Researcher: The target is the Doc toxin, or death on curing protein, from Methylovulum miyakonense: MVNKIYLAQIYFTDLSAYKIRPILVIKELDNDCICLQLTSQYRDNRIKLTNDDLIDGILKTDSLIIVPKNFTLHKTVLKRYIGEIKREKAVDIYKNFCKEIGCNK
The starting design is an 80-residue minibinder: GRKEFETADEVEQEAWDLFNSGRFDSRENLAEIRRLYRLFVRFARRERRRGEISSDEAEDAVISFSYLIDDMTERFLRRQ

The two are predicted to dock like this:
């Protein structure tokens, strides 16, 4: 599951409704995964992700990974596989995530 | 009787119910998939105009929903 992109059902706020979003799994736990959200909306601190960064699958549009916002999701809410990112891109994303949460000075 | 919807979220929930049912391999289900896509886009745009969601959220919602619709459509075509 790690470094794979899935379409997932997520609750964002008061648990009033599901929202569907593409997410990247960065860590697998026992029954859950730690995930980062994909967006089409550019911002300076977001990490570009394009089809050139995939080893498998297809993105419908050039995307960005939102950091440091993350989700712990139950594996059952990961509904459809979209693709898998290259290892060098995964390393880049992990470094930026760590930077944004203050792991690096 | 077709179901009537008030919001993009309701349309999305119906699409998930159809997806989870595994019965998207009939001509009727393909027509329903296409109807749900059109309704979702319409409602997302209306909700954006009313300020109920941001433009960024509306765009991401439509792209995310299109992933689901395309997957369902592909499954239908493979079973033809």
Where does it sit?

Modeller: Binder helices 1 and 3 lie against the target's strands and loops. The strands supply nonpolar L7, I20, P22 and I82 alongside positively charged K19 and R21. The loops add polar S40, Q41 and T61, and positive K60, K79 and R80. All structures and binding outcomes here are computed predictions, not experimental measurements.

Researcher: The first round pairs N20E with D56G. N20, on helix 1, grazes target K79, while D56, on helix 3, rests against target Q41. What happens?

Modeller: The design ranks better and becomes the baseline. E20 forms a salt bridge with target K79, and G56 all but lets go of target Q41. The new charge pair is a plausible cause, though the two edits cannot be separated.

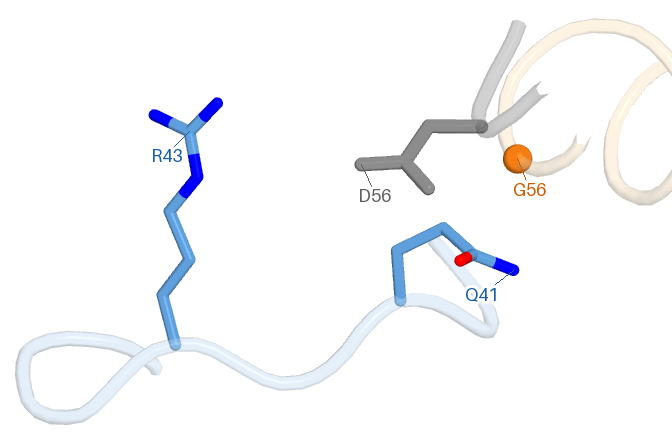
D56G near target Q41 and R43, with the old side chain in gray, the new in orange and target residues in blue. These views use one predicted model apiece and draw its polar contacts as dashes; the discussion ignores those that don't recur across predictions.

Researcher: What about F19V, on helix 1, where the phenylalanine lies against target R80?

Modeller: The ranking hardly moves, so the baseline stays. The shorter valine only just reaches target R80, which suggests that the ring's contact contributes little.

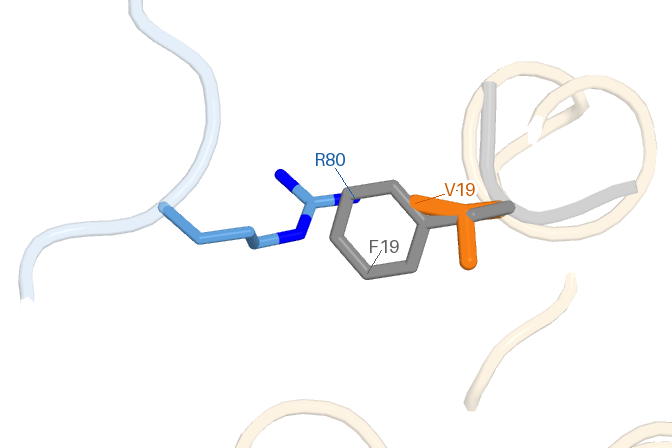
F19V beside target R80.

Researcher: Now F19Y comes with A61D. F19 still leans on target R80, and A61, on helix 3, skims target R21.

Modeller: This pair is predicted to bind better, and both edits carry forward. D61 makes salt bridges to target K19 and R21. Y19 has little contact with target R80, which binder E74 now pairs with. An acid between two positive side chains is the likeliest explanation, although tyrosine may contribute.

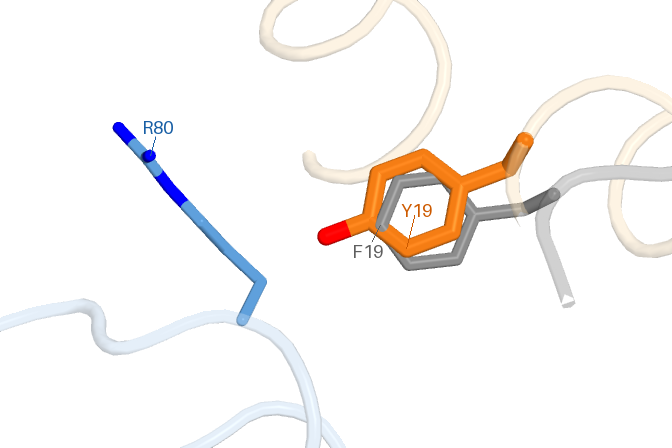
F19Y beside target R80.

Researcher: Next are E57R and E59D, both on helix 3. E57 sits at the fringe of target K19 and R21, and E59 hydrogen-bonds to target Q41.

Modeller: They rank about level with the baseline, which is kept. R57 puts positive charge near target K19 and R21, and the shorter D59 loses the hydrogen bond. New contacts from helix 1, including a salt bridge from binder E12 to target K19, may compensate.

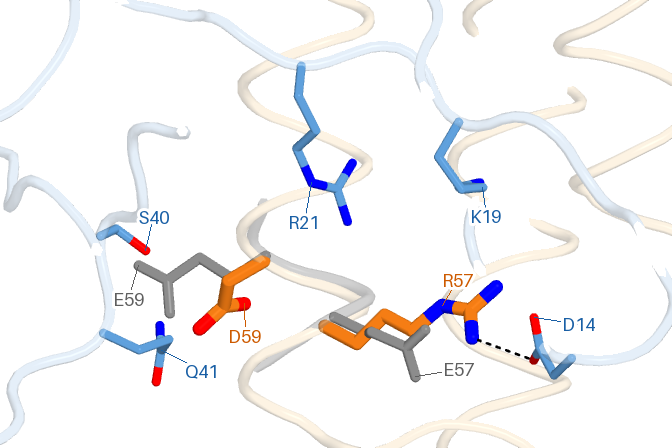
E57R and E59D with target D14, K19, R21, S40 and Q41.

Researcher: How do Q13M and D60N fare? Q13, on helix 1, hydrogen-bonds to target Y18. D60, on helix 3, packs against target T39 and hydrogen-bonds to T39 and S40, including the S40 backbone.

Modeller: The variant ranks far worse. M13 loses its hydrogen bond, but N60 keeps the aspartate's partners and also touches target R21, so the contacts hardly explain so large a drop. Perhaps the negative charge matters, since a carboxylate accepts hydrogen bonds more strongly than an amide and would suit the nearby arginine.

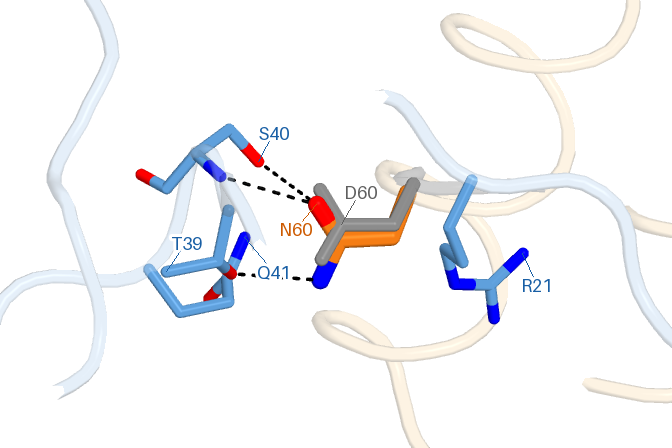
D60N among target R21, T39, S40 and Q41.

Researcher: Then E59A and Y67R. E59 has its hydrogen bond to target Q41. Y67, on helix 3, nestles among target L7, P22, K60 and I82 and hydrogen-bonds to the K60 backbone.

Modeller: Predicted binding is far worse. The binder has no reliable placement, so new contacts cannot be described. I suspect Y67R: it offers a charged side chain to a largely nonpolar pocket, whereas position 59 has already lost its hydrogen bond in a round with no overall cost.

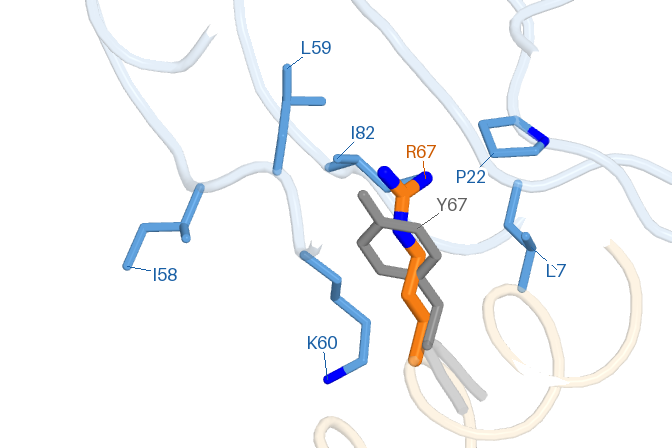
Y67R, laid onto the earlier design's pose, with target L7, P22, I58, L59, K60 and I82.

Researcher: And I63Y alone? That helix 3 isoleucine sits against target T61.

Modeller: It ranks far worse, even though tyrosine keeps that contact, reaches target P22 and hydrogen-bonds to target S63. The added contacts do not account for the result. The ring may be too bulky for the helix to seat comfortably.

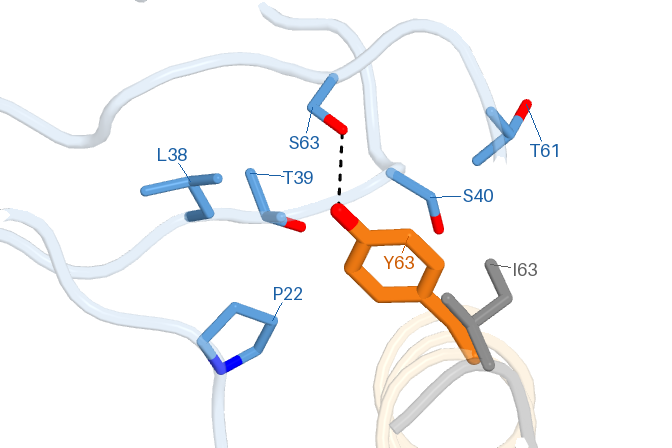
I63Y with target P22, L38, T39, S40, T61 and S63.

Researcher: The next round has E20K and D61A. Binder E20 pairs with target K79, and binder D61 with target K19 and R21.

Modeller: The result is predicted to bind worse. K20 merely brushes target Q9, A61 merely brushes target R21, and the salt bridges at both positions vanish. That fits a positive surface favoring acidic partners, without showing which loss matters more.

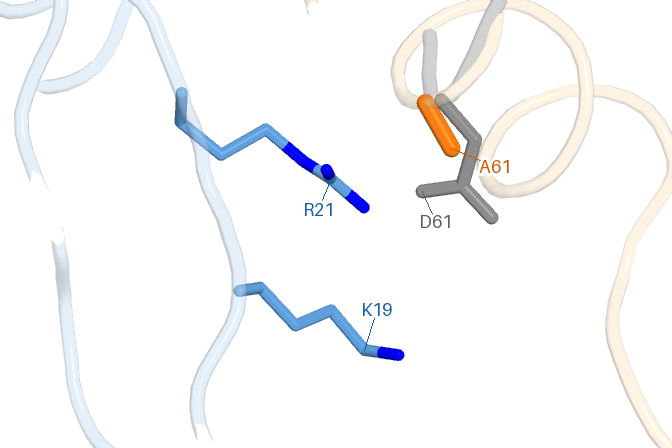
D61A beside target K19 and R21.

Researcher: What of D60S with E74I? D60 holds its hydrogen bonds to target T39 and S40, and E74, further along helix 3, has the salt bridge to target R80.

Modeller: Together they rank far worse. Serine keeps bonds to target T39 and the S40 backbone, but loses the packing and the other bond to S40. I74 makes no lasting contact. Binder E59, D61 and S64 each lose a polar interaction too, so shortening and neutralizing position 60 may loosen this whole stretch.

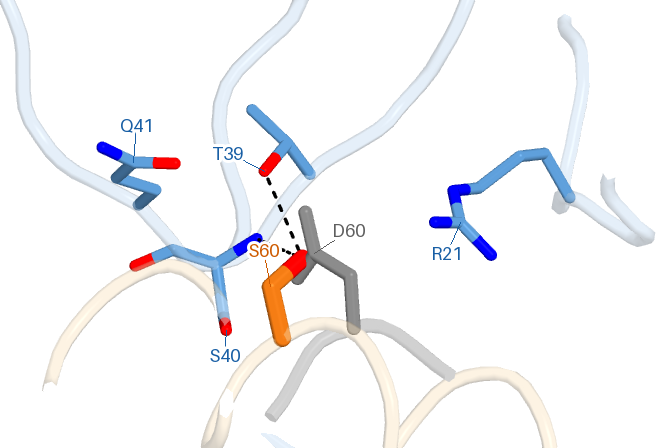
D60S among target R21, T39, S40 and Q41.

Researcher: Now E20T and S64D. E20 pairs with target K79, while S64, on helix 3, touches target I20 and hydrogen-bonds to its backbone.

Modeller: There is no real change in rank, and the baseline holds. T20 gives up the salt bridge. D64 leaves target I20 to lie against target R21 and P22, forming a salt bridge with the arginine. One charge pair may offset the other, or both positions may simply be tolerant.

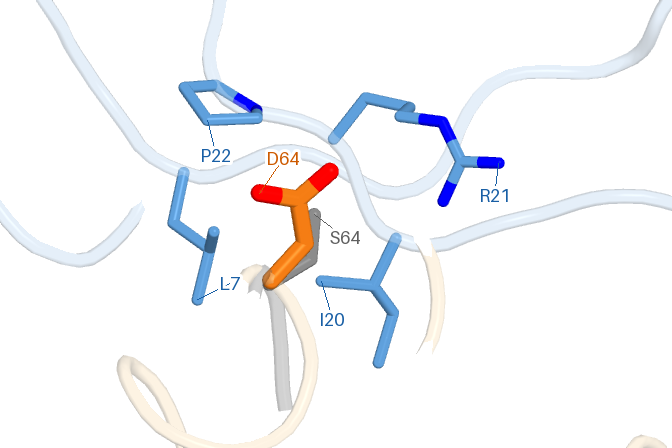
S64D with target L7, I20, R21 and P22.

Researcher: How about E12Q and D70K? E12, on helix 1, lies against target I20, and D70, on helix 3, forms a salt bridge with target K60.

Modeller: That combination ranks worse. Q12 keeps its packing, while K70 loses the salt bridge and brings its positive charge close to target R80. Repulsion is a reasonable guess, though both edits make the binder less negative toward a positive site.

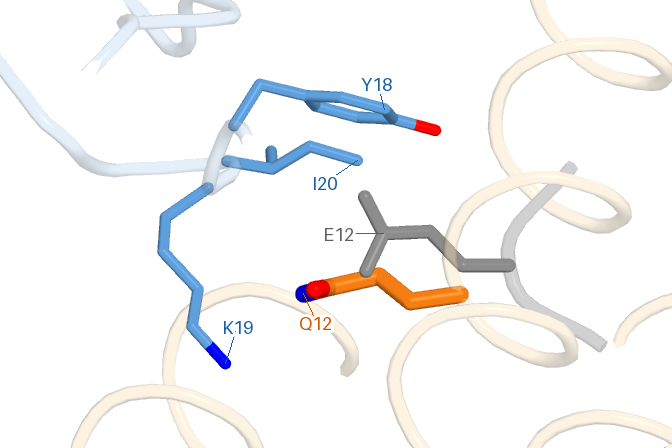
E12Q with target Y18, K19 and I20.

Researcher: D60S returns, this time with L68E. D60 bonds to target T39 and S40, and L68, on helix 3, contacts target L7.

Modeller: The design is predicted to bind far worse, with no trustworthy arrangement from which to read contacts. A glutamate beside the target's leucine would probably be costly to strip of water. But D60S also appears in an earlier large drop, so L68E cannot be singled out.

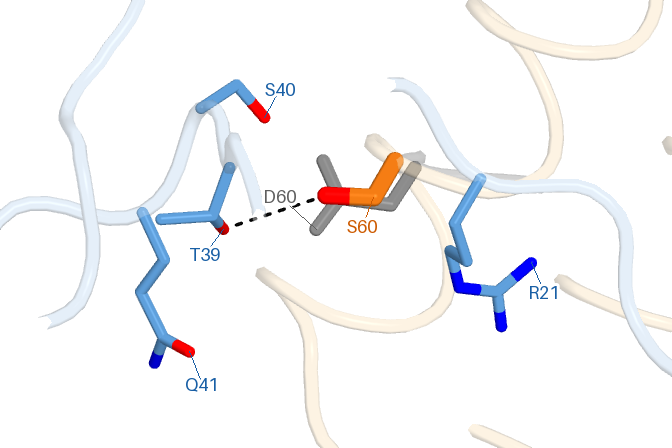
D60S with target R21, T39, S40 and Q41.

Researcher: What does W16L do? This helix 1 tryptophan spans target Q9, I20 and K79.

Modeller: It ranks better, and this design takes over as the baseline. Leucine keeps the contacts with target Q9 and I20 and drops the one with K79. As the only edit, it earns the credit. A smaller nonpolar side chain that suits a helix may let the surfaces fit more easily, though the contacts alone do not show why.

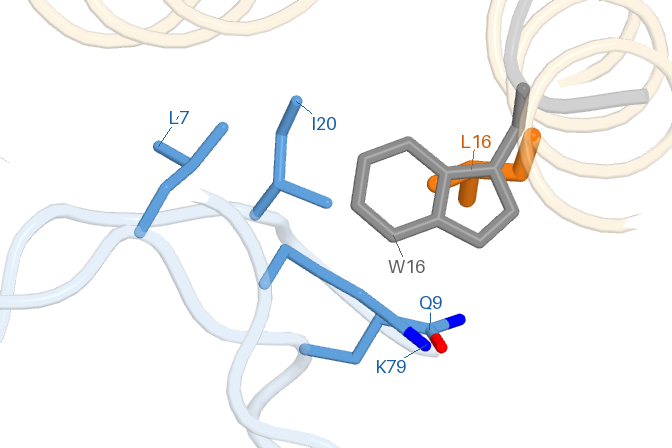
W16L with target L7, Q9, I20 and K79.

Researcher: Next come Y67A and L68F. Y67 occupies the pocket of target L7, P22, K60 and I82, with its backbone hydrogen bond, and L68 touches target L7.

Modeller: The ranking is far worse. Alanine scarcely reaches target L7 and K60 and cannot make the hydrogen bond. F68 settles on target I20 instead of L7, and binder S66 loses touch with target K60. The emptied pocket is the probable cause, and a ring one position along does not appear to replace it.

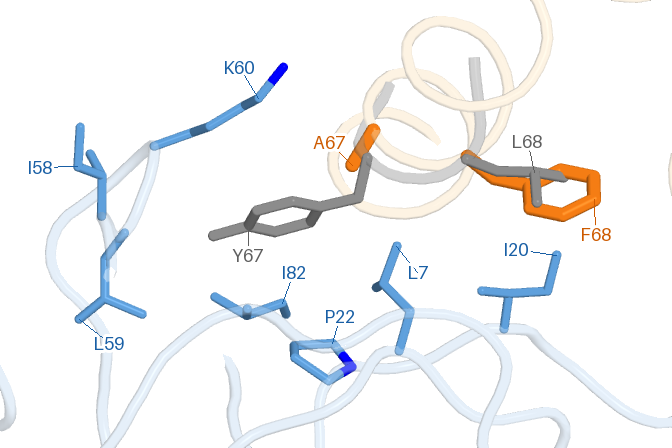
Y67A and L68F with target L7, I20, P22, I58, L59, K60 and I82.

Researcher: And Q13A? In the current baseline, Q13 has no consistent contact with the target.

Modeller: Predicted binding is essentially unchanged, so Q13 stays. Alanine only grazes target Y18. Position 13 seems peripheral here, which also points toward D60N as the cause of the earlier drop with Q13M.

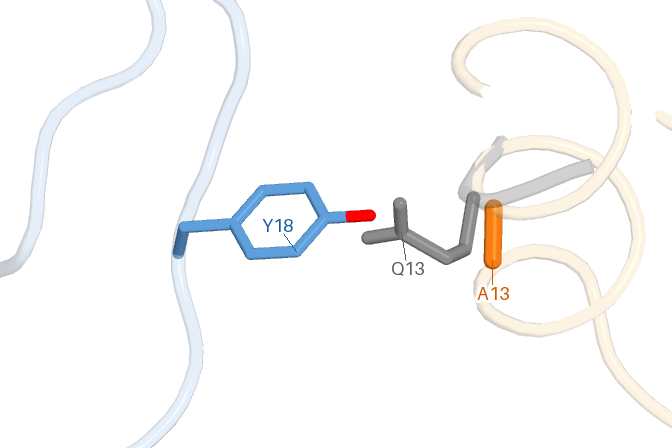
Q13A beside target Y18.

Researcher: Then Y67F with D70Y. Y67 fills its pocket and bonds to the backbone of target K60, while D70 pairs with that lysine's charge.

Modeller: This one ranks far worse. Phenylalanine still meets target L7, K60 and I82, but loses P22 and, lacking a hydroxyl, the hydrogen bond. Y70 finds no stable partner. Both polar links to target K60 disappear at once, and either loss could be responsible.

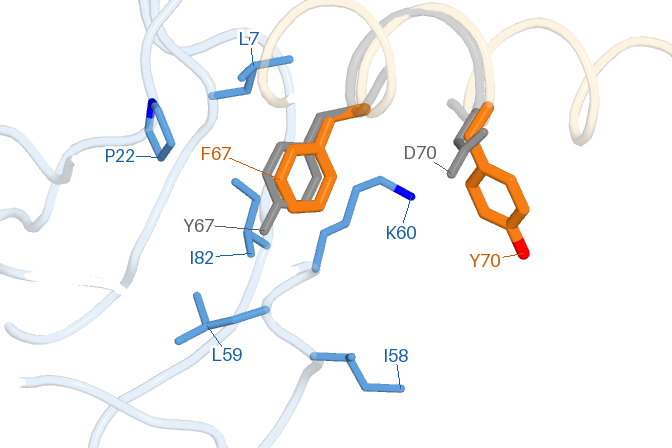
Y67F and D70Y with target L7, P22, I58, L59, K60 and I82.

Researcher: What about Y19W and D70W? Y19 now rests on target K79, and D70 has its salt bridge to target K60.

Modeller: The variant ranks much the same, leaving the baseline in place. W19 covers target K79 and R80, while W70 hardly meets target K60. Unless W19 is compensating, that salt bridge looks dispensable. This casts suspicion on the missing tyrosine hydroxyl in the previous round, and on the added positive charge in D70K.

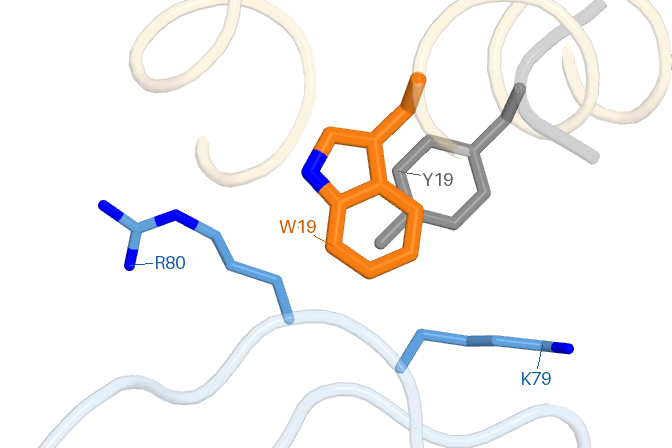
Y19W beside target K79 and R80.

Researcher: Which design is best overall, and what does this target want?

Modeller: The best carries W16L, F19Y, N20E, D56G and A61D. It ranks far better than the start, with a confidently predicted interface: GRKEFETADEVEQEALDLYESGRFDSRENLAEIRRLYRLFVRFARRERRRGEISSGEAEDDVISFSYLIDDMTERFLRRQ

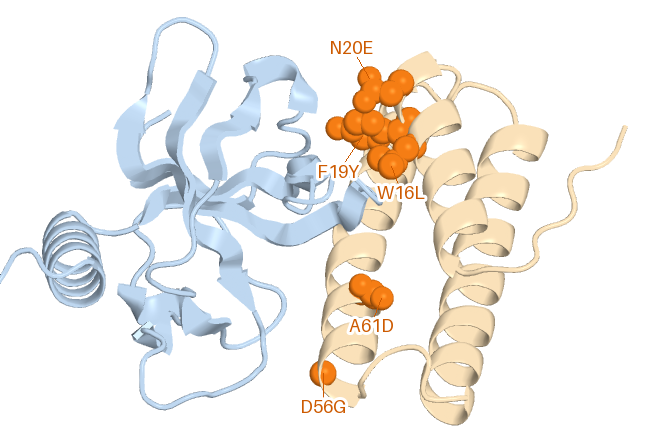
The whole final complex, with the target in pale blue, the binder in pale orange and side chains that differ from the start as orange spheres.

Modeller: The predictions favor two anchors on helix 3: an aspartate at binder position 60, hydrogen-bonding to target T39 and S40, and a tyrosine at 67, filling the nonpolar pocket and bonding to the target K60 backbone. Every variant replacing either ranks far worse, though each includes a second edit.

They also favor moderately sized nonpolar side chains: leucine over tryptophan at binder 16, against target Q9 and I20, and isoleucine over tyrosine at binder 63, against target T61. Leucine at binder 68 suits target L7, on weaker evidence. Around these, acids at binder 20, 61, 70, 71 and 74 meet the target's lysines and arginines, although not every salt bridge seems essential. Binder positions 13 and 19 look tolerant.

The changes to avoid are neutralizing D60, losing the ring or hydroxyl of Y67, crowding position 63 and, probably, putting lysine at binder 20 or 70.